The target is an HTH crp-type domain-containing protein from bacteria.

Target sequence: MLLDFSALMSQKTLTCPCRMQVTANLMQDMAQQLLFFNTKVRILAQKRLRDRLKIYLQTLTPDEKDCYSLPYTRTELADFLCVDRSALSRELCRMRDEGILDFSGAKIHLLNPKFLYGWN

Starting antibody Fv, with heavy and light chains each numbered sequentially: VH: QVQLVQSGAEVKKPGASVKVSCKASGYTLADHFMHWVRQAPGQGLEWMGYISLKYDIIKYNEKFRGKATMTSDTSASTAYMELSSLRSDDTAVYYCARDDPYYQSLDYWGQGTTVTVSS VL: DIVMTQSPSTLSASVGDRVTITCKASQDIDTMVAWYQQKPGKAPKLLISDATKLASGVPSRFSGSGSGTEFTLTISSLQPDDFATYFCQQIMGPPRTFGQGTKLEIK

All structures and effects below are computed rather than measured, each effect resting on a model's assessment of the predicted interface.

## Round 1: light Arg96Asn

If light Arg96Asn is engineered into the starting design, the target is predicted to find it a far looser partner. Light Arg96, in CDR-L3, forms a salt bridge with target Asp97, although it also lies near the like charge of target Arg96. Asparagine is shorter and neutral, and the model cannot place the variant reliably. The bridge seems to be worth more than the repulsion costs, and the starting design remains the incumbent.

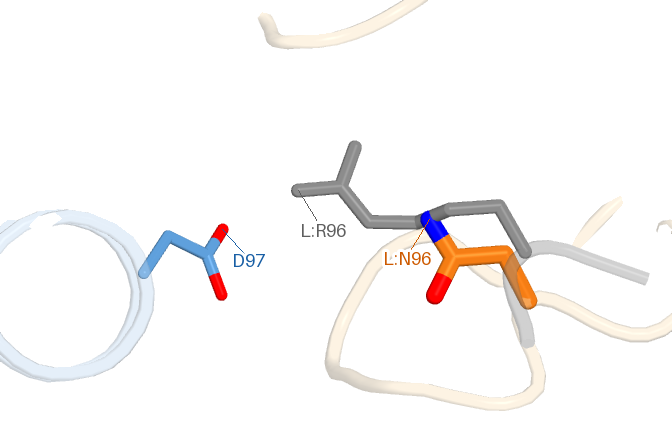
Light Arg96Asn near target Asp97, with the old side chain in gray, the new one in orange and the target in blue. Throughout, dashed lines are the polar contacts of just the one model drawn; the text follows the consensus of the predictions, so the two can differ.

## Round 2: heavy Tyr103Glu/light Asp30His

Per the model, heavy Tyr103Glu/light Asp30His probably impairs recognition severely. In the incumbent, heavy Tyr103 in CDR-H3 rests against target Arg90, while light Asp30 in CDR-L1 forms a salt bridge with target Arg85 and a hydrogen bond with target Ser89. The variant has no dependable binding mode. Losing the aromatic ring, the light-chain carboxylate or both could be responsible.

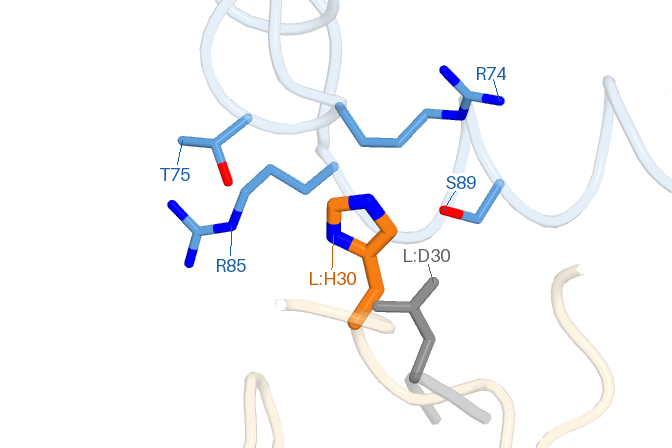
Light Asp30His with target Arg74, Thr75, Arg85 and Ser89.

## Round 3: heavy Asp99Glu/Tyr102Ser

The binder with heavy Asp99Glu/Tyr102Ser is expected to bind more avidly than the incumbent, and both CDR-H3 substitutions are carried forward. Heavy Asp99 has a salt bridge to target Arg94, whereas the longer glutamate makes no lasting contact here. The backbone hydrogen bond at heavy position 102 moves from target Arg90 to Arg94, and heavy Gln104 exchanges its bond to the backbone of target Arg90 for one to target Asp97. The loop may settle more comfortably, but the contacts do not clearly explain the gain, and neither substitution can be credited alone.

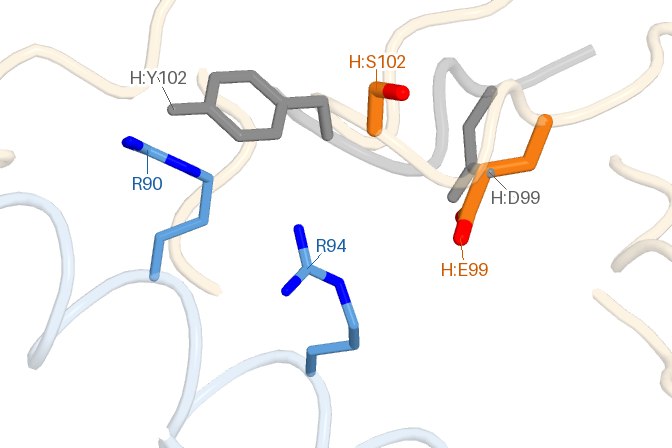
Heavy Asp99Glu/Tyr102Ser with target Arg90 and Arg94.

## Round 4: heavy Gln104Ile/light Asp30Leu

It seems that heavy Gln104Ile/light Asp30Leu, placed in the incumbent, is highly unfavorable to predicted binding. Heavy Gln104 hydrogen-bonds to target Asp97, and light Asp30 to target Ser89. Neither aliphatic side chain can make such a bond, and no convincing complex emerges. At least one of these sites probably needs a polar group.

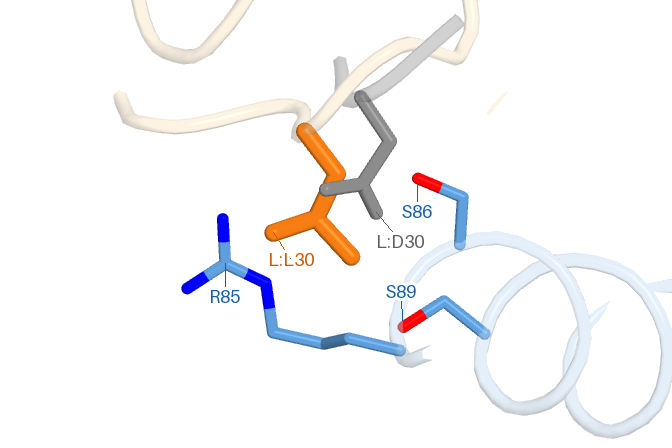
Light Asp30Leu with target Arg85, Ser86 and Ser89.

## Round 5: heavy Phe33His/Tyr50Asn

Heavy Phe33His/Tyr50Asn renders the binder far less potent at binding in the model. Heavy Phe33 in CDR-H1 and heavy Tyr50 in CDR-H2 both lie against target Asp97, and the tyrosine also hydrogen-bonds to it. With smaller, more polar replacements, the binder's placement becomes uncertain, perhaps because too little aromatic surface remains against the target helix.

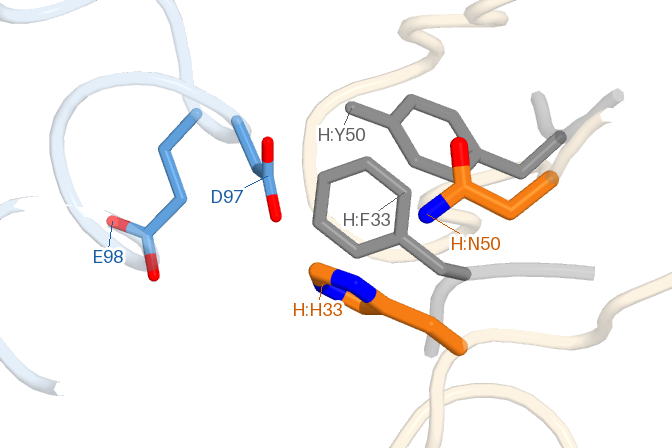
Heavy Phe33His/Tyr50Asn with target Asp97 and Glu98.

## Round 6: heavy Gln104His/light Pro94Ser

With heavy Gln104His/light Pro94Ser built in, the binder is predicted to be a much looser partner. Heavy Gln104 supplies a hydrogen bond to target Asp97, while light Pro94 in CDR-L3 only grazes target Arg96 and Asp97. Histidine may not reproduce the amide's geometry, and removing proline may loosen the loop. Without a trustworthy structure for the variant, both ideas remain conjecture.

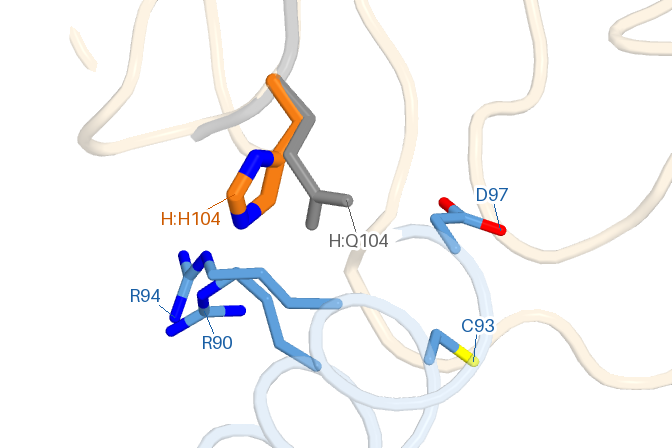
Heavy Gln104His laid onto the incumbent's pose, with target Arg90, Cys93, Arg94 and Asp97.

## Round 7: light Ile29Val/Arg96Trp

According to the model, light Ile29Val/Arg96Trp probably weakens recognition greatly. Light Ile29 in CDR-L1 has no persistent target contact, whereas light Arg96 still pairs with target Asp97. The variant finds no well-defined position. As in round 1, loss of the arginine is the likelier cause, although an indirect effect of the valine cannot be excluded.

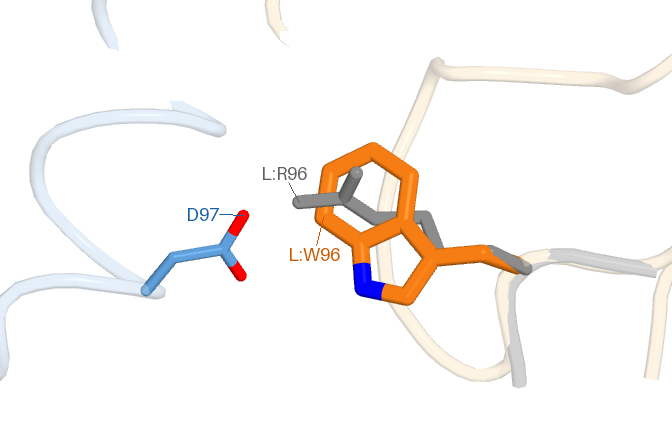
Light Arg96Trp laid onto the incumbent's pose, with target Asp97.

## Round 8: heavy Phe33Lys/Ile57His

The binder with heavy Phe33Lys/Ile57His should, by prediction, bind far less avidly than the incumbent. Heavy Phe33 sits against target Asp97, and heavy Ile57 in CDR-H2 against target Glu98. Lysine might look suited to this acidic patch, yet the model settles on no credible arrangement. Shape and nonpolar packing may matter more here than opposite charge, though the two substitutions cannot be separated.

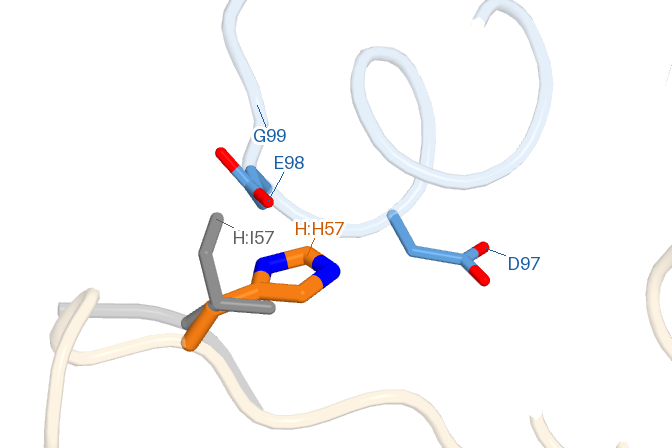
Heavy Ile57His with target Asp97, Glu98 and Gly99.

## Round 9: heavy Phe33Tyr/light Pro94Ser

Placed in the incumbent, heavy Phe33Tyr/light Pro94Ser appears favorable to modelled binding, and both substitutions are kept. The binder shifts on the target. Where heavy Phe33 leans on target Asp97, the tyrosine lies against target Arg94 and hydrogen-bonds to it and to target Glu98. Light Ser94 replaces proline's glancing touch with backbone and side-chain hydrogen bonds to target Asp97.

Elsewhere, heavy Glu99 gains a salt bridge to target Arg94, heavy Lys59 bonds to the backbone of target Asp97, and the heavy Ser102 backbone bonds to target Arg90. Heavy Tyr50 and Tyr55 lose packing, and heavy Pro101 loses a backbone bond. The added hydroxyls and freed backbone amide plausibly suit this charged surface, but the credit cannot be divided. Serine's presence here also hints that histidine is the trouble in round 6.

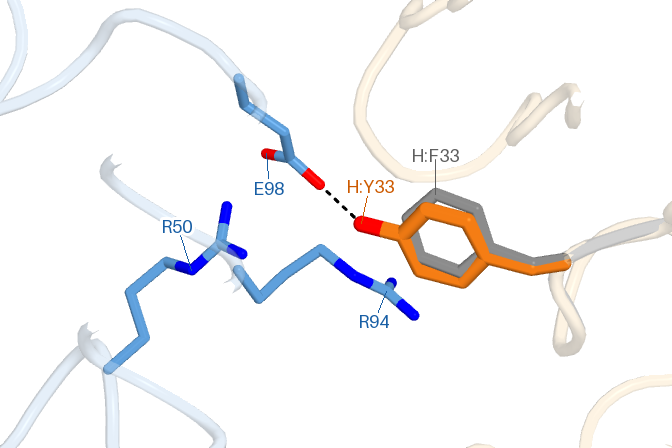
Heavy Phe33Tyr with target Arg50, Arg94 and Glu98, the old binder laid onto the new pose.

## Round 10: heavy Lys54Tyr

Heavy Lys54Tyr makes the design a more potent binder in the prediction, and this variant becomes the incumbent. Heavy Lys54 in CDR-H2 presses against target Arg48, bringing positive charges together. Tyrosine keeps the packing without the charge and adds a hydrogen bond to target Asp51, which together probably explain the gain. Meanwhile, light Ser94 trades its side-chain bond with target Asp97 for packing.

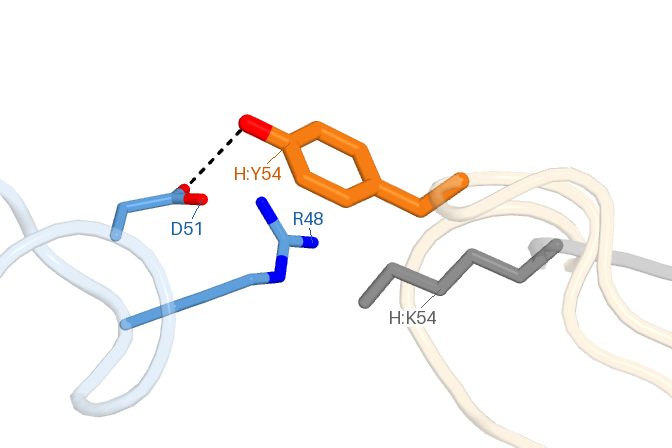
Heavy Lys54Tyr with target Arg48 and Asp51.

## Round 11: light Ala55Gln/Ser94Ala

If light Ala55Gln/Ser94Ala is introduced, the target is expected to find the binder an essentially unchanged partner, so the incumbent stays. Light position 55 in CDR-L2 makes no stable target contact with either residue. Light Ala94 retains serine's backbone bond and packing with target Asp97, suggesting that the hydroxyl is dispensable at this stage.

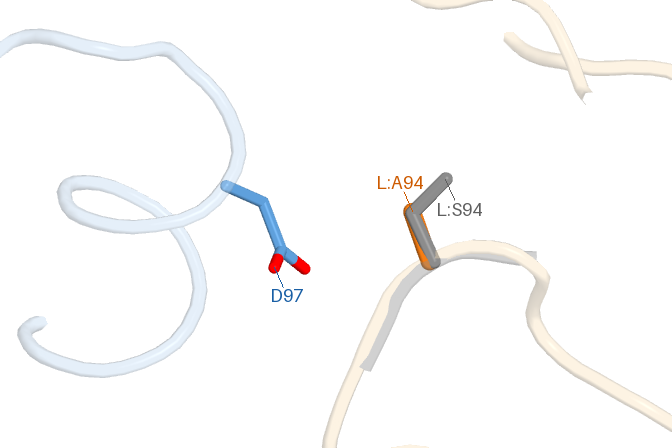
Light Ser94Ala with target Asp97.

## Round 12: heavy Ser102Trp/light Asp50His

The model indicates that heavy Ser102Trp/light Asp50His probably damages recognition badly. Light Asp50 in CDR-L2 has a salt bridge to target Arg90 and a hydrogen bond to target Ser86; histidine offers only a hydrogen bond to that arginine. Heavy Trp102 keeps the backbone bond to target Arg90 and adds packing against target Asp84 and Ala87. Among other changes, light Asp30 loses its bridge to target Arg85. Lost charge pairing may outweigh the extra packing, though tryptophan's bulk could itself be harmful.

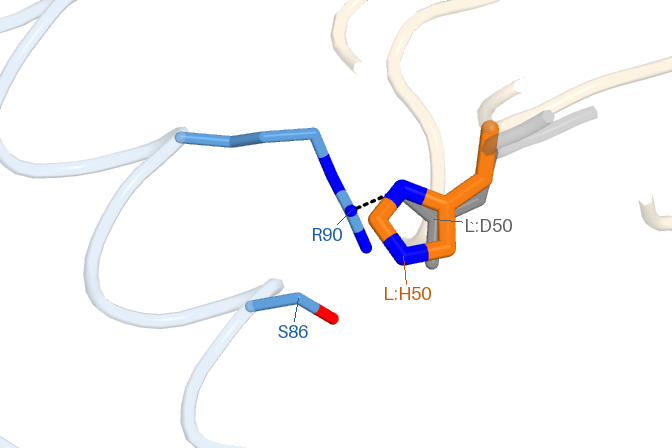
Light Asp50His with target Ser86 and Arg90.

## Round 13: light Asp50Arg

The binder with light Asp50Arg is predicted to bind less avidly than the incumbent. The salt bridge to target Arg90 gives way to adjacent positive charges, and the bond to target Ser86 disappears. Heavy Ser102, heavy Gln104 and light Asp30 also lose contacts, which gains in CDR-H2 apparently fail to offset. This lone substitution supports a preference for an acid at light position 50.

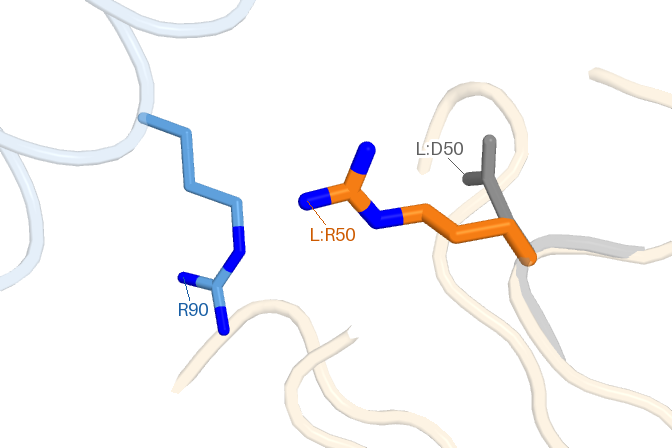
Light Asp50Arg with target Arg90, the old binder laid onto the new pose.

## Round 14: heavy Tyr54Asp/Gln104Glu

Heavy Tyr54Asp/Gln104Glu seems unfavorable to computed binding when placed in the incumbent. Heavy Asp54 forms a salt bridge with target Arg48 but gives up tyrosine's packing there and its bond to target Asp51. Heavy Asp31 in CDR-H1 loses its own bridge and backbone bond to that arginine. Heavy Gln104 bonds to and rests on target Arg94; glutamate bridges to it and touches target Arg90, but approaches the negative target Glu91. The new bridges probably fail to pay because one displaces an existing bridge and the other brings repulsion.

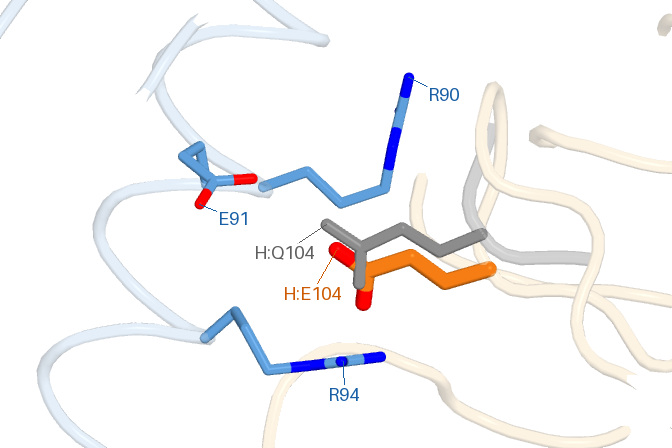
Heavy Gln104Glu with target Arg90, Glu91 and Arg94.

## The design and its target

The best design is the round 10 variant, predicted to bind far better than the start. It carries heavy Phe33Tyr/Lys54Tyr/Asp99Glu/Tyr102Ser and light Pro94Ser.

Final sequence: VH: QVQLVQSGAEVKKPGASVKVSCKASGYTLADHYMHWVRQAPGQGLEWMGYISLYYDIIKYNEKFRGKATMTSDTSASTAYMELSSLRSDDTAVYYCAREDPSYQSLDYWGQGTTVTVSS VL: DIVMTQSPSTLSASVGDRVTITCKASQDIDTMVAWYQQKPGKAPKLLISDATKLASGVPSRFSGSGSGTEFTLTISSLQPDDFATYFCQQIMGSPRTFGQGTKLEIK

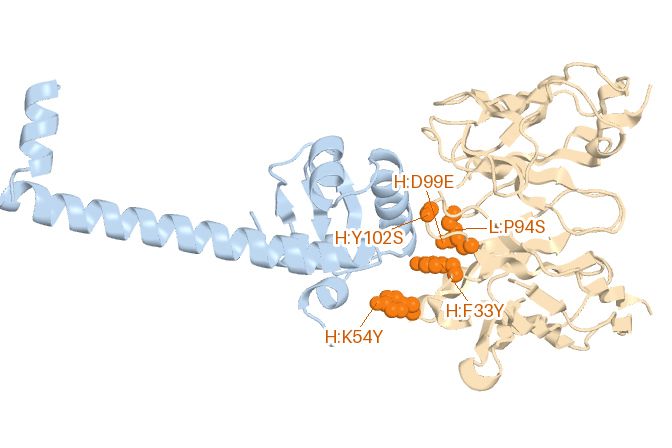
The final complex, with the target in pale blue, the binder in pale orange and side chains that differ from the start as orange spheres.

The predictions favor a binder that meets the target's charged helical surface, centered on Arg90, Arg94, Asp97 and Glu98, with hydrogen-bonding aromatics and well-placed acids. Tyrosines at heavy 33 and 50 engage target Arg94 and Glu98, and a tyrosine at heavy 54 serves target Arg48 and Asp51. Acids at heavy 31, heavy 99, light 30 and light 50 pair with target Arg48, Arg94, Arg85 and Arg90, respectively. Heavy Ile57 and light Met32 provide nonpolar packing. The favored design also has a neutral amide at heavy 104 and small residues bonding through their backbones at heavy 102 and light 94, where either serine or alanine serves for the latter.

The predictions argue most directly against positive charge at heavy 54 or light 50, and against replacing light Arg96. That arginine is tested only before the pose shifts, however, and ends up near target Arg94 without its original salt bridge. Paired substitutions give less certain warnings against giving up the six-membered rings at heavy 33, 50 and 103, removing the acid at light 30, or adding an acid where it competes for an occupied arginine or approaches target Glu91.